# Changes to a minibinder for oligoribonuclease

The target is oligoribonuclease from Xanthomonas campestris pv. campestris.

Target sequence: MADNVAGNDRLIWIDLEMTGLDTDRDSIIEIATIVTDAQLNVLAEGPELAIAHSLETLEAMDEWNRNQHRRSGLWQRVLDSQVTHAQAEAQTVAFLSEWIRAGASPMCGNSICQDRRFLHRQMSRLERYFHYRNLDVSTIKELARRWAPAVASGFAKSSAHTALSDVRDSIDELRHYRQFMGTLGGDNGGGVQN

Starting binder: MSSGEKKISLTDMTSILYYAKKNDLTFEEFVETWMNVMGMSEEEVHENLLELFEKHHPELAKLLKKYIAGDATEEDLEAFMREVRRVAEEKVPQ

Here is the predicted structure of the unmutated complex.
């Protein structure tokens, strides 16, 4: 078991895929998590879970989402999955508990408020595992667009298009912005990072 | 009708606008994403987007017409994507 004392400043990164944008009508169909240290070094990658849903549920999505999830391969992974919603939540919490105490990390990711709303309604045990704060890389992106647009445009996402790759992209995006943060990024006190 | 009218629904538009915001797409990526996901030519994307934008998002329609006419600058394309992201936020639940 990981040392819970050593993990009090570790960060949990998460991404979800859903059938749509409505937290009352739509369902979580994929979840992935990564744990990093405070310096954004990956300590562990969690399970990348497609959550089982019926063909009827998948066919009920709008055409955009049907096509997108077919293109990405998620549609077929969901149909083939034997992982229930409850199992996906339990497996994710079990993974996180090996690396970091409940309540120690904000919810980290991109545009994370929407993901948090889905978790609050549909995976409340997992949602409560995070500190109540968020670490939303899109907040930093909004500042970069206004203050340093060349920095904002200088980041390229991976082409892999899986939930786990999207989590890695969020971490990489923050690493990209960190290079331009001066003291906040550790320039003066932590030395130059390569 | 053989094509079945490749029409983008309002729900489809809401989904792709949110996707463009979440993934921080450029204008070129936004158009390419529509083409690839919806199985449309660029011309079909323009026609469908203009139809919906004229009804629901006139500023986006104006900028897209400028692009189609060959008159859009890089600043215009960036302004288009800023407006896409702004409109997408209006649809996100509180």
């Amino acid at each position: 078991m990981a040392d819970n004392v050593a993990g009090n400043d570790r960060l949990i990164w998460i991404d979800l895929e859903m059938t749509g944008l409505d937290t009352d009508r739509d369902s979580i169909i994929e979840i992935a998590t990564i744990v990093t240290d405070a310096q954004l070094n990956v300590l562990a990658e969690g399970p990348e879970l497609a959550i089982a849903h019926s063909l009827e549920t998948l066919e009920a999505m709008d055409e955009w989402n049907r096509n997108q999830h077919r293109r990405s391969g998620l549609w077929q992974r969901v149909l083939d999955s034997q992982v229930t919603h409850a199992q996906a939540e339990a497996q994710t919490v079990a993974f996180l508990s090996e690396w970091i105490r409940a309540g120690a990390s904000p919810m980290c990711g991109n545009s994370i408020c929407q993901d948090r709303r889905f978790l609050h309604r549909q995976m409340s045990r997992l949602e409560r595992y995070f500190h109540y704060r968020n670490l939303d890389v899109s907040t930093i992106k909004e500042l970069a667009r206004r203050w340093a647009p060349a920095v904002a445009s200088g980041f390229a996402k991976s082409s892999a298009h899986t939930a786990l790759s999207d989590v890695r992209d969020s971490i990489d995006e923050l690493r990209h912005y960190r290079q331009f943060m001066g003291t906040l990024g550790g320039d003066n006190g932590g030395g130059v990072q390569n | 009708m053989s094509s079945g009218e490749k029409k983008i629904s309002l729900t489809d538009m809401t989904s792709i606008l949110y996707y463009a915001k979440k993934n921080d797409l450029t204008f070129e990526e936004f158009v390419e994403t529509w083409m690839n996901v919806m199985g449309m030519s660029e011309e079909e994307v323009h026609e469908n987007l203009l139809e919906l934008f004229e009804k629901h998002h006139p500023e986006l329609a104006k900028l897209l017409k400028k692009y189609i006419a060959g008159d859009a600058t890089e600043e215009d394309l960036e302004a288009f994507m800023r407006e896409v992201r702004r409109v997408a936020e209006e649809k996100v639940p509180q």

All structures and binding outcomes here are computational predictions, not measurements.

## Candidate 1

Q: Binder D12 hydrogen-bonds to the backbone of target E63 and W64, near acidic D62. Binder R85 lies against target R145, and P93 grazes target L21 and Q114. What follows from D12→R, R85→Q and P93→W?

A: Predicted binding is much weaker, and the parent sequence stays. No reliable pose emerges. Losing D12's backbone bonds may contribute, but no change is isolated.

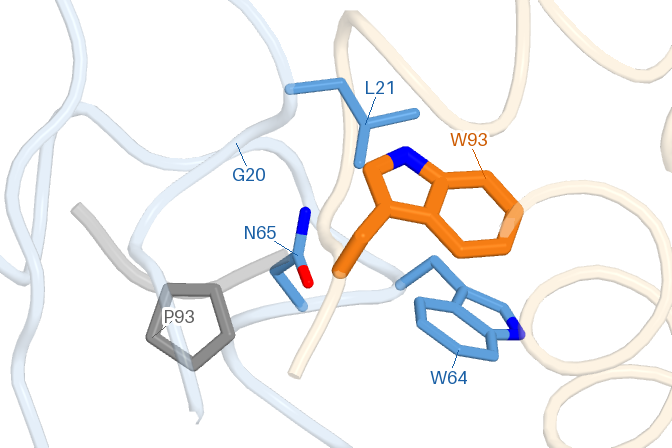
P93→W near target G20, L21, W64 and N65, with the old binder overlaid on the new pose (old side chain gray, new orange, target blue). Throughout, dashed lines are the polar contacts of just the one model drawn; the text counts only contacts that most of the models share.

## Candidate 2

Q: Binder P93, in helix 5, only brushes target L21 and Q114. What does P93→S do?

A: It is expected to enhance affinity, and this candidate becomes the parent sequence. S93 makes no lasting contact, but binder V92 now meets target Q114, and binder K21 hydrogen-bonds to target S111. Removing proline may let the helix end settle.

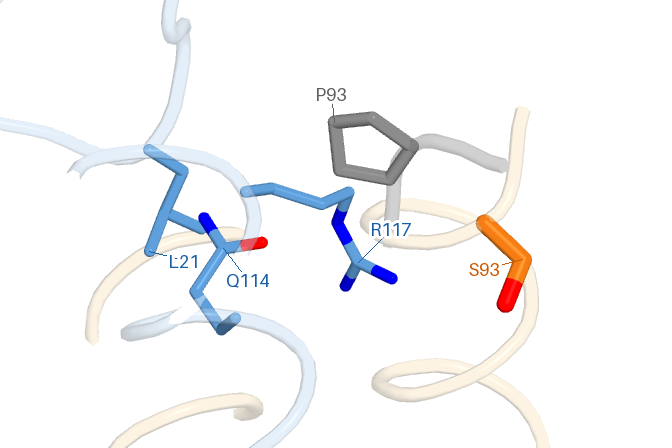
P93→S beside target L21, Q114 and R117.

## Candidate 3

Q: Binder T11 rests on target D62, while N23 and N36 skim target K157 and R71, respectively. How do T11→K, N23→H and N36→E fare?

A: The candidate is predicted to bind more tightly, and all three changes carry forward. K11 still contacts D62, H23 meets target H161 and makes a backbone hydrogen bond with K157, and E36 forms a salt bridge with R71. Better charge matching plausibly helps, though individual contributions are unresolved.

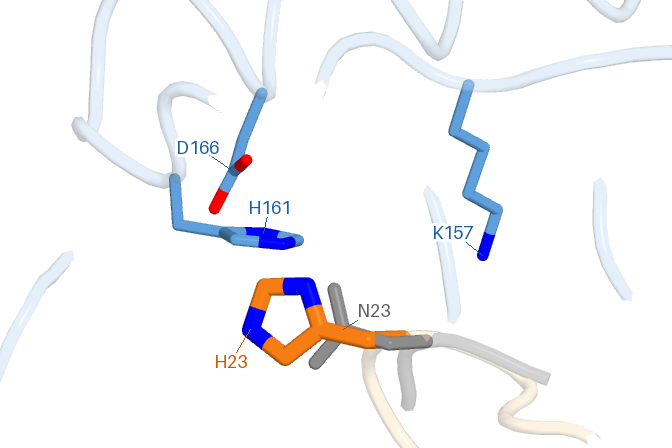
N23→H with target K157, H161 and D166.

## Candidate 4

Q: Binder loop residue D24 forms salt bridges with target K141 and R145. What happens with D24→N?

A: Predicted binding is about the same, so D24 stays. N24 lies against K141 and hydrogen-bonds to R145, suggesting that a neutral polar group can stand in for the charge.

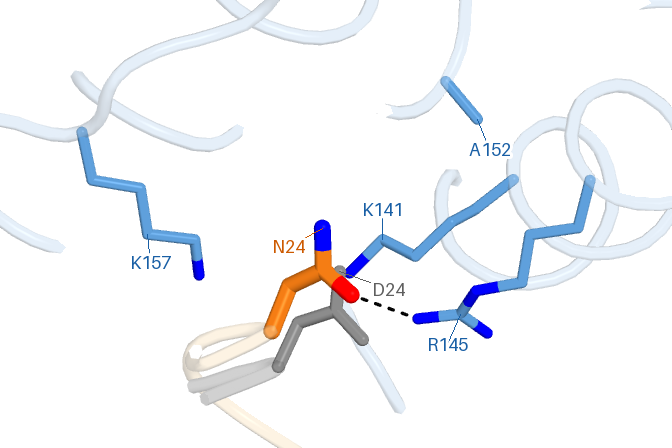
D24→N among target K141, R145, A152 and K157.

## Candidate 5

Q: Binder S15 hydrogen-bonds to target D62 and N65, Y19 contacts target W64 and Q68, and V92 contacts target L21 and Q114. What of S15→K, Y19→I and V92→N?

A: Together they are expected to reduce affinity sharply, and none is kept. The model gives no dependable pose. Lysine may not fit serine's small polar site, though losing the aromatic ring or valine's packing could also matter.

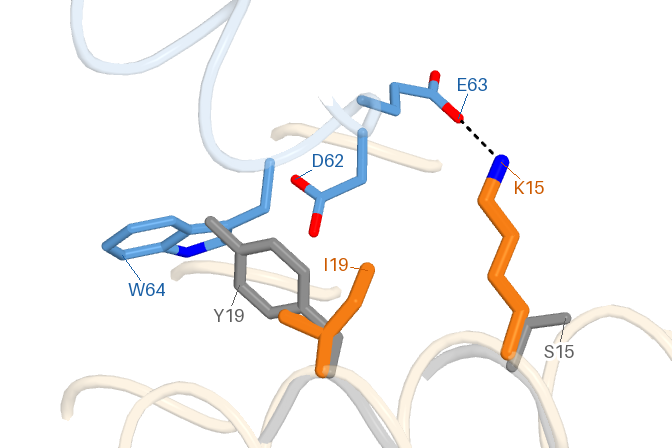
S15→K and Y19→I near target D62, E63 and W64, with the old binder overlaid on the new pose.

## Candidate 6

Q: Binder K11 sits against target D62. How does K11→Y compare?

A: This candidate is predicted to bind more weakly, so K11 remains. Tyrosine hardly reaches D62. A flexible, positive side chain probably suits that acidic loop residue better than a bulky ring.

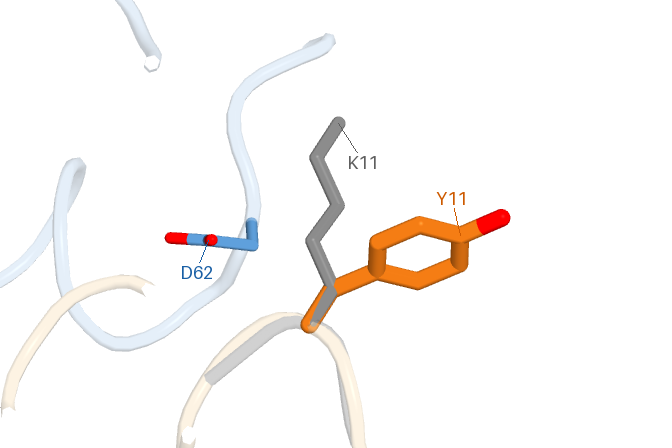
K11→Y beside target D62.

## Candidate 7

Q: Binder K21 donates a hydrogen bond to target S111. What is the effect of K21→H?

A: Expected affinity is essentially unchanged, and the parent sequence stands. H21 only grazes S111, while binder Y19 gains a hydrogen bond to target H161. The S111 bond appears dispensable or readily offset.

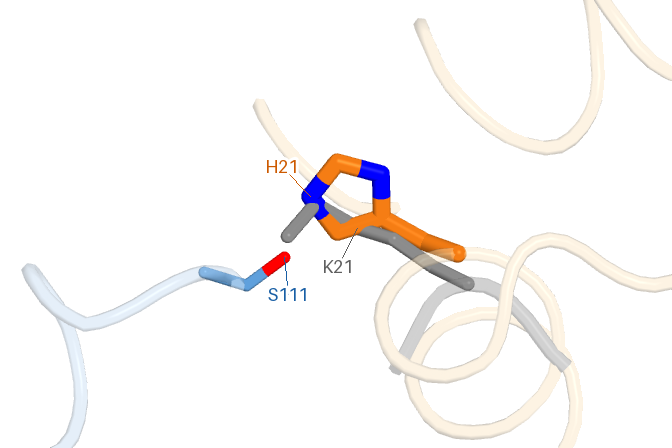
K21→H beside target S111.

## Candidate 8

Q: Binder Y19 and M38 both press against target W64, and also touch target Q68 and E63, respectively. What results from Y19→M with M38→H?

A: Predicted binding is far weaker, and both changes are dropped. With no trustworthy pose, the cause is uncertain. Removing a ring and introducing polar histidine may disrupt the nonpolar cover around W64.

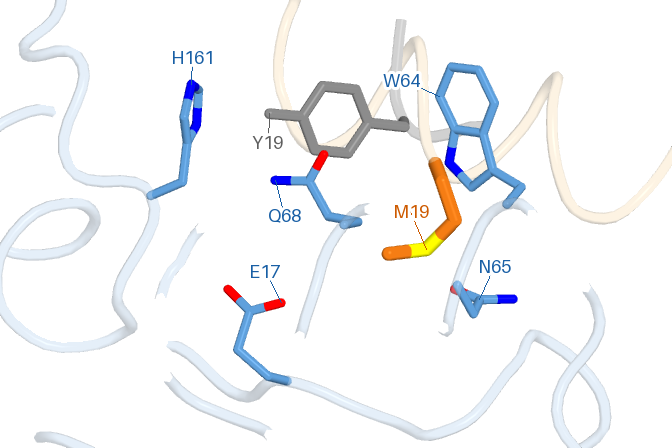
Y19→M with target E17, W64, N65, Q68 and H161.

## Candidate 9

Q: Binder T33, in helix 2, also leans on target W64. What does T33→S do?

A: Predicted affinity holds roughly level, and T33 is retained. Serine, lacking threonine's methyl group, has no consistent target contact, so this part of the W64 packing seems to contribute little.

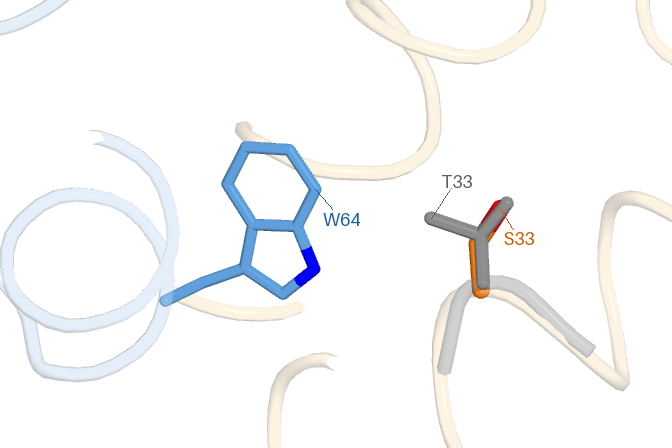
T33→S near target W64.

## Candidate 10

Q: Binder T14 lightly touches target L21, and T33 contacts target W64. How do T14→Y and T33→D fare together?

A: Predicted binding is stronger, and both enter the parent sequence. Y14 only brushes L21, as D33 does W64. These contacts do not explain the gain, and neither change can take sole credit.

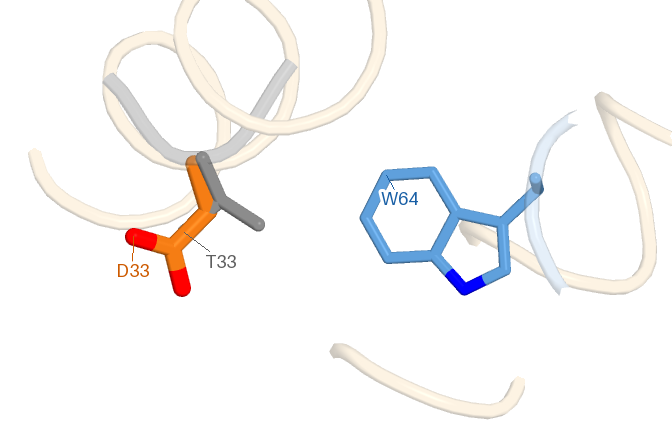
T33→D near target W64.

## Candidate 11

Q: Binder W34 makes marginal contact with target W64. What follows from W34→V?

A: The change is expected to enhance affinity and is kept. V34 remains marginal, but binder K22 gains a salt bridge with target D166 and a backbone hydrogen bond with target K157. The smaller side chain may act indirectly, letting the helices seat differently.

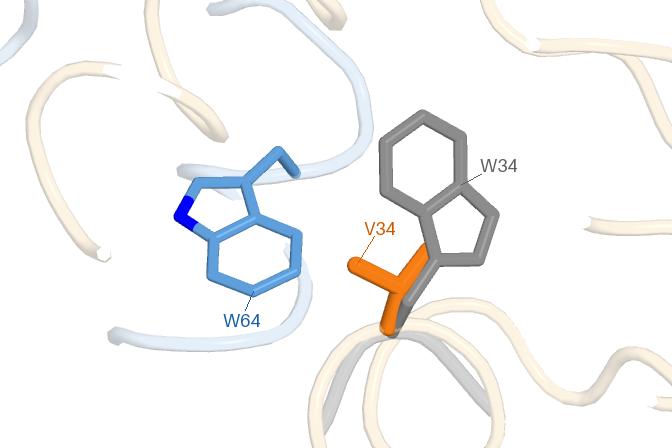
W34→V near target W64.

## Candidate 12

Q: Binder Y19 contacts target W64, D24 pairs with target K141 and R145, and V92 rests on target L21 and Q114. What do Y19→F, D24→N and V92→A yield?

A: Predicted binding is comparable, so the parent sequence stays. F19 contacts target W64, Q68 and H161. N24 hydrogen-bonds to target N110 and has a backbone bond with R145, while A92 makes only glancing contact. Gains and losses may cancel.

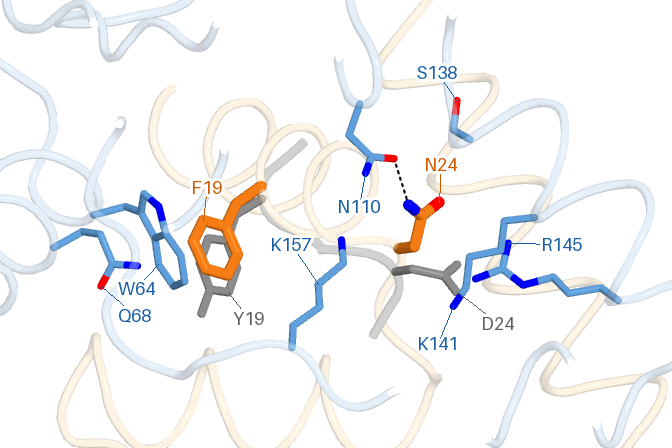
D24→N and Y19→F with target W64, Q68, N110, K141 and R145.

## Candidate 13

Q: Binder Y19 lies against target W64. What does Y19→F do alone?

A: Little changes in predicted affinity, and Y19 stays. F19 contacts target W64 and H161, so the hydroxyl seems unnecessary. The ring may matter more, although isoleucine and methionine appear here only alongside other changes.

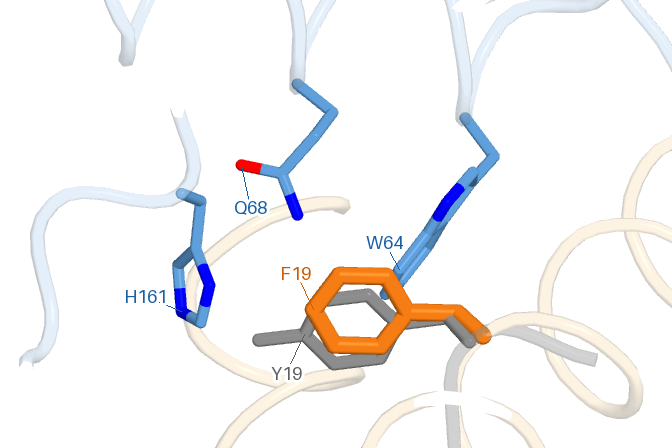
Y19→F with target W64, Q68 and H161.

## Candidate 14

Q: Binder Y19 meets target W64, D24 bridges to target K141 and R145, and S93 skims target R117. What about Y19→F, D24→N and S93→L?

A: The candidate is predicted to bind about as tightly and is not adopted. F19 touches target W64 and H161, N24 hydrogen-bonds to R145, and L93 scarcely reaches R117. The first two changes probably preserve enough of the original chemistry, while the third is peripheral.

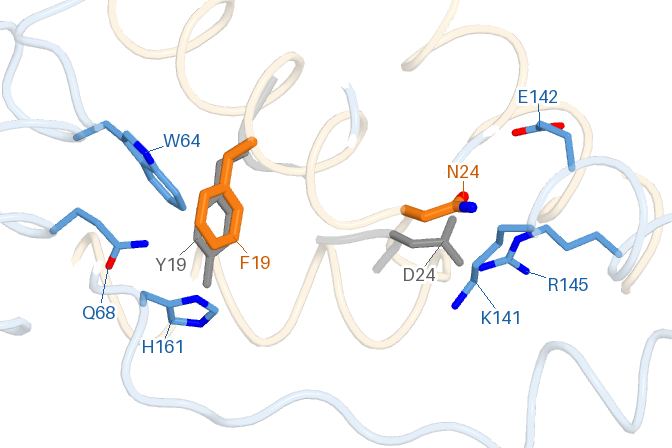
D24→N and Y19→F with target W64, Q68, K141, R145 and H161.

## What the predictions favor

Candidate 11 is best overall, with much stronger predicted binding than the start. It carries T11→K, T14→Y, N23→H, T33→D, W34→V, N36→E and P93→S.

Final sequence: MSSGEKKISLKDMYSILYYAKKHDLTFEEFVEDVMEVMGMSEEEVHENLLELFEKHHPELAKLLKKYIAGDATEEDLEAFMREVRRVAEEKVSQ

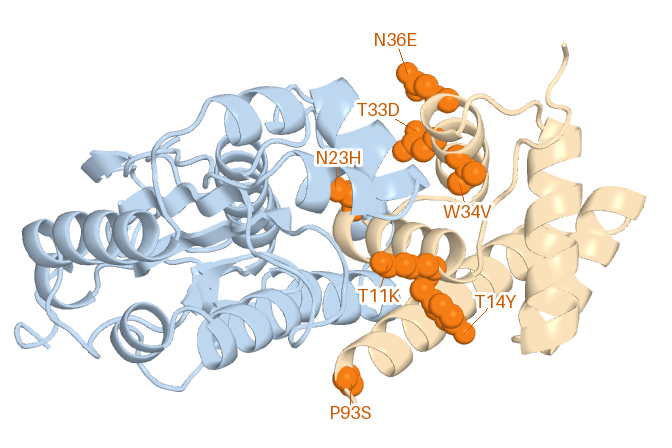
The final complex, with the target pale blue, the binder pale orange and side chains differing from the start as orange spheres.

The predictions favor enclosing target W64 with nonpolar binder I16, V37 and M38 and an aromatic ring at 19. Nearby, binder D12 and the small S15 supply hydrogen bonds. Binder Y18 and V92 cover another patch, at target L21 and Q114.

Around this packing, the favored design matches charges: binder K11 with target D62, binder K22 with target D15, E17 and D166, and binder E36 and E89 with target R71 and R117, respectively. Binder position 24 accepts aspartate or asparagine. Despite little direct contact, valine is preferred to tryptophan at 34, and serine to proline at 93.

The predictions argue against tyrosine at binder position 11. Less certainly, because the evidence comes from combined changes, they disfavor long positive residues at 12 or 15, nonaromatic residues at 19 and histidine at 38.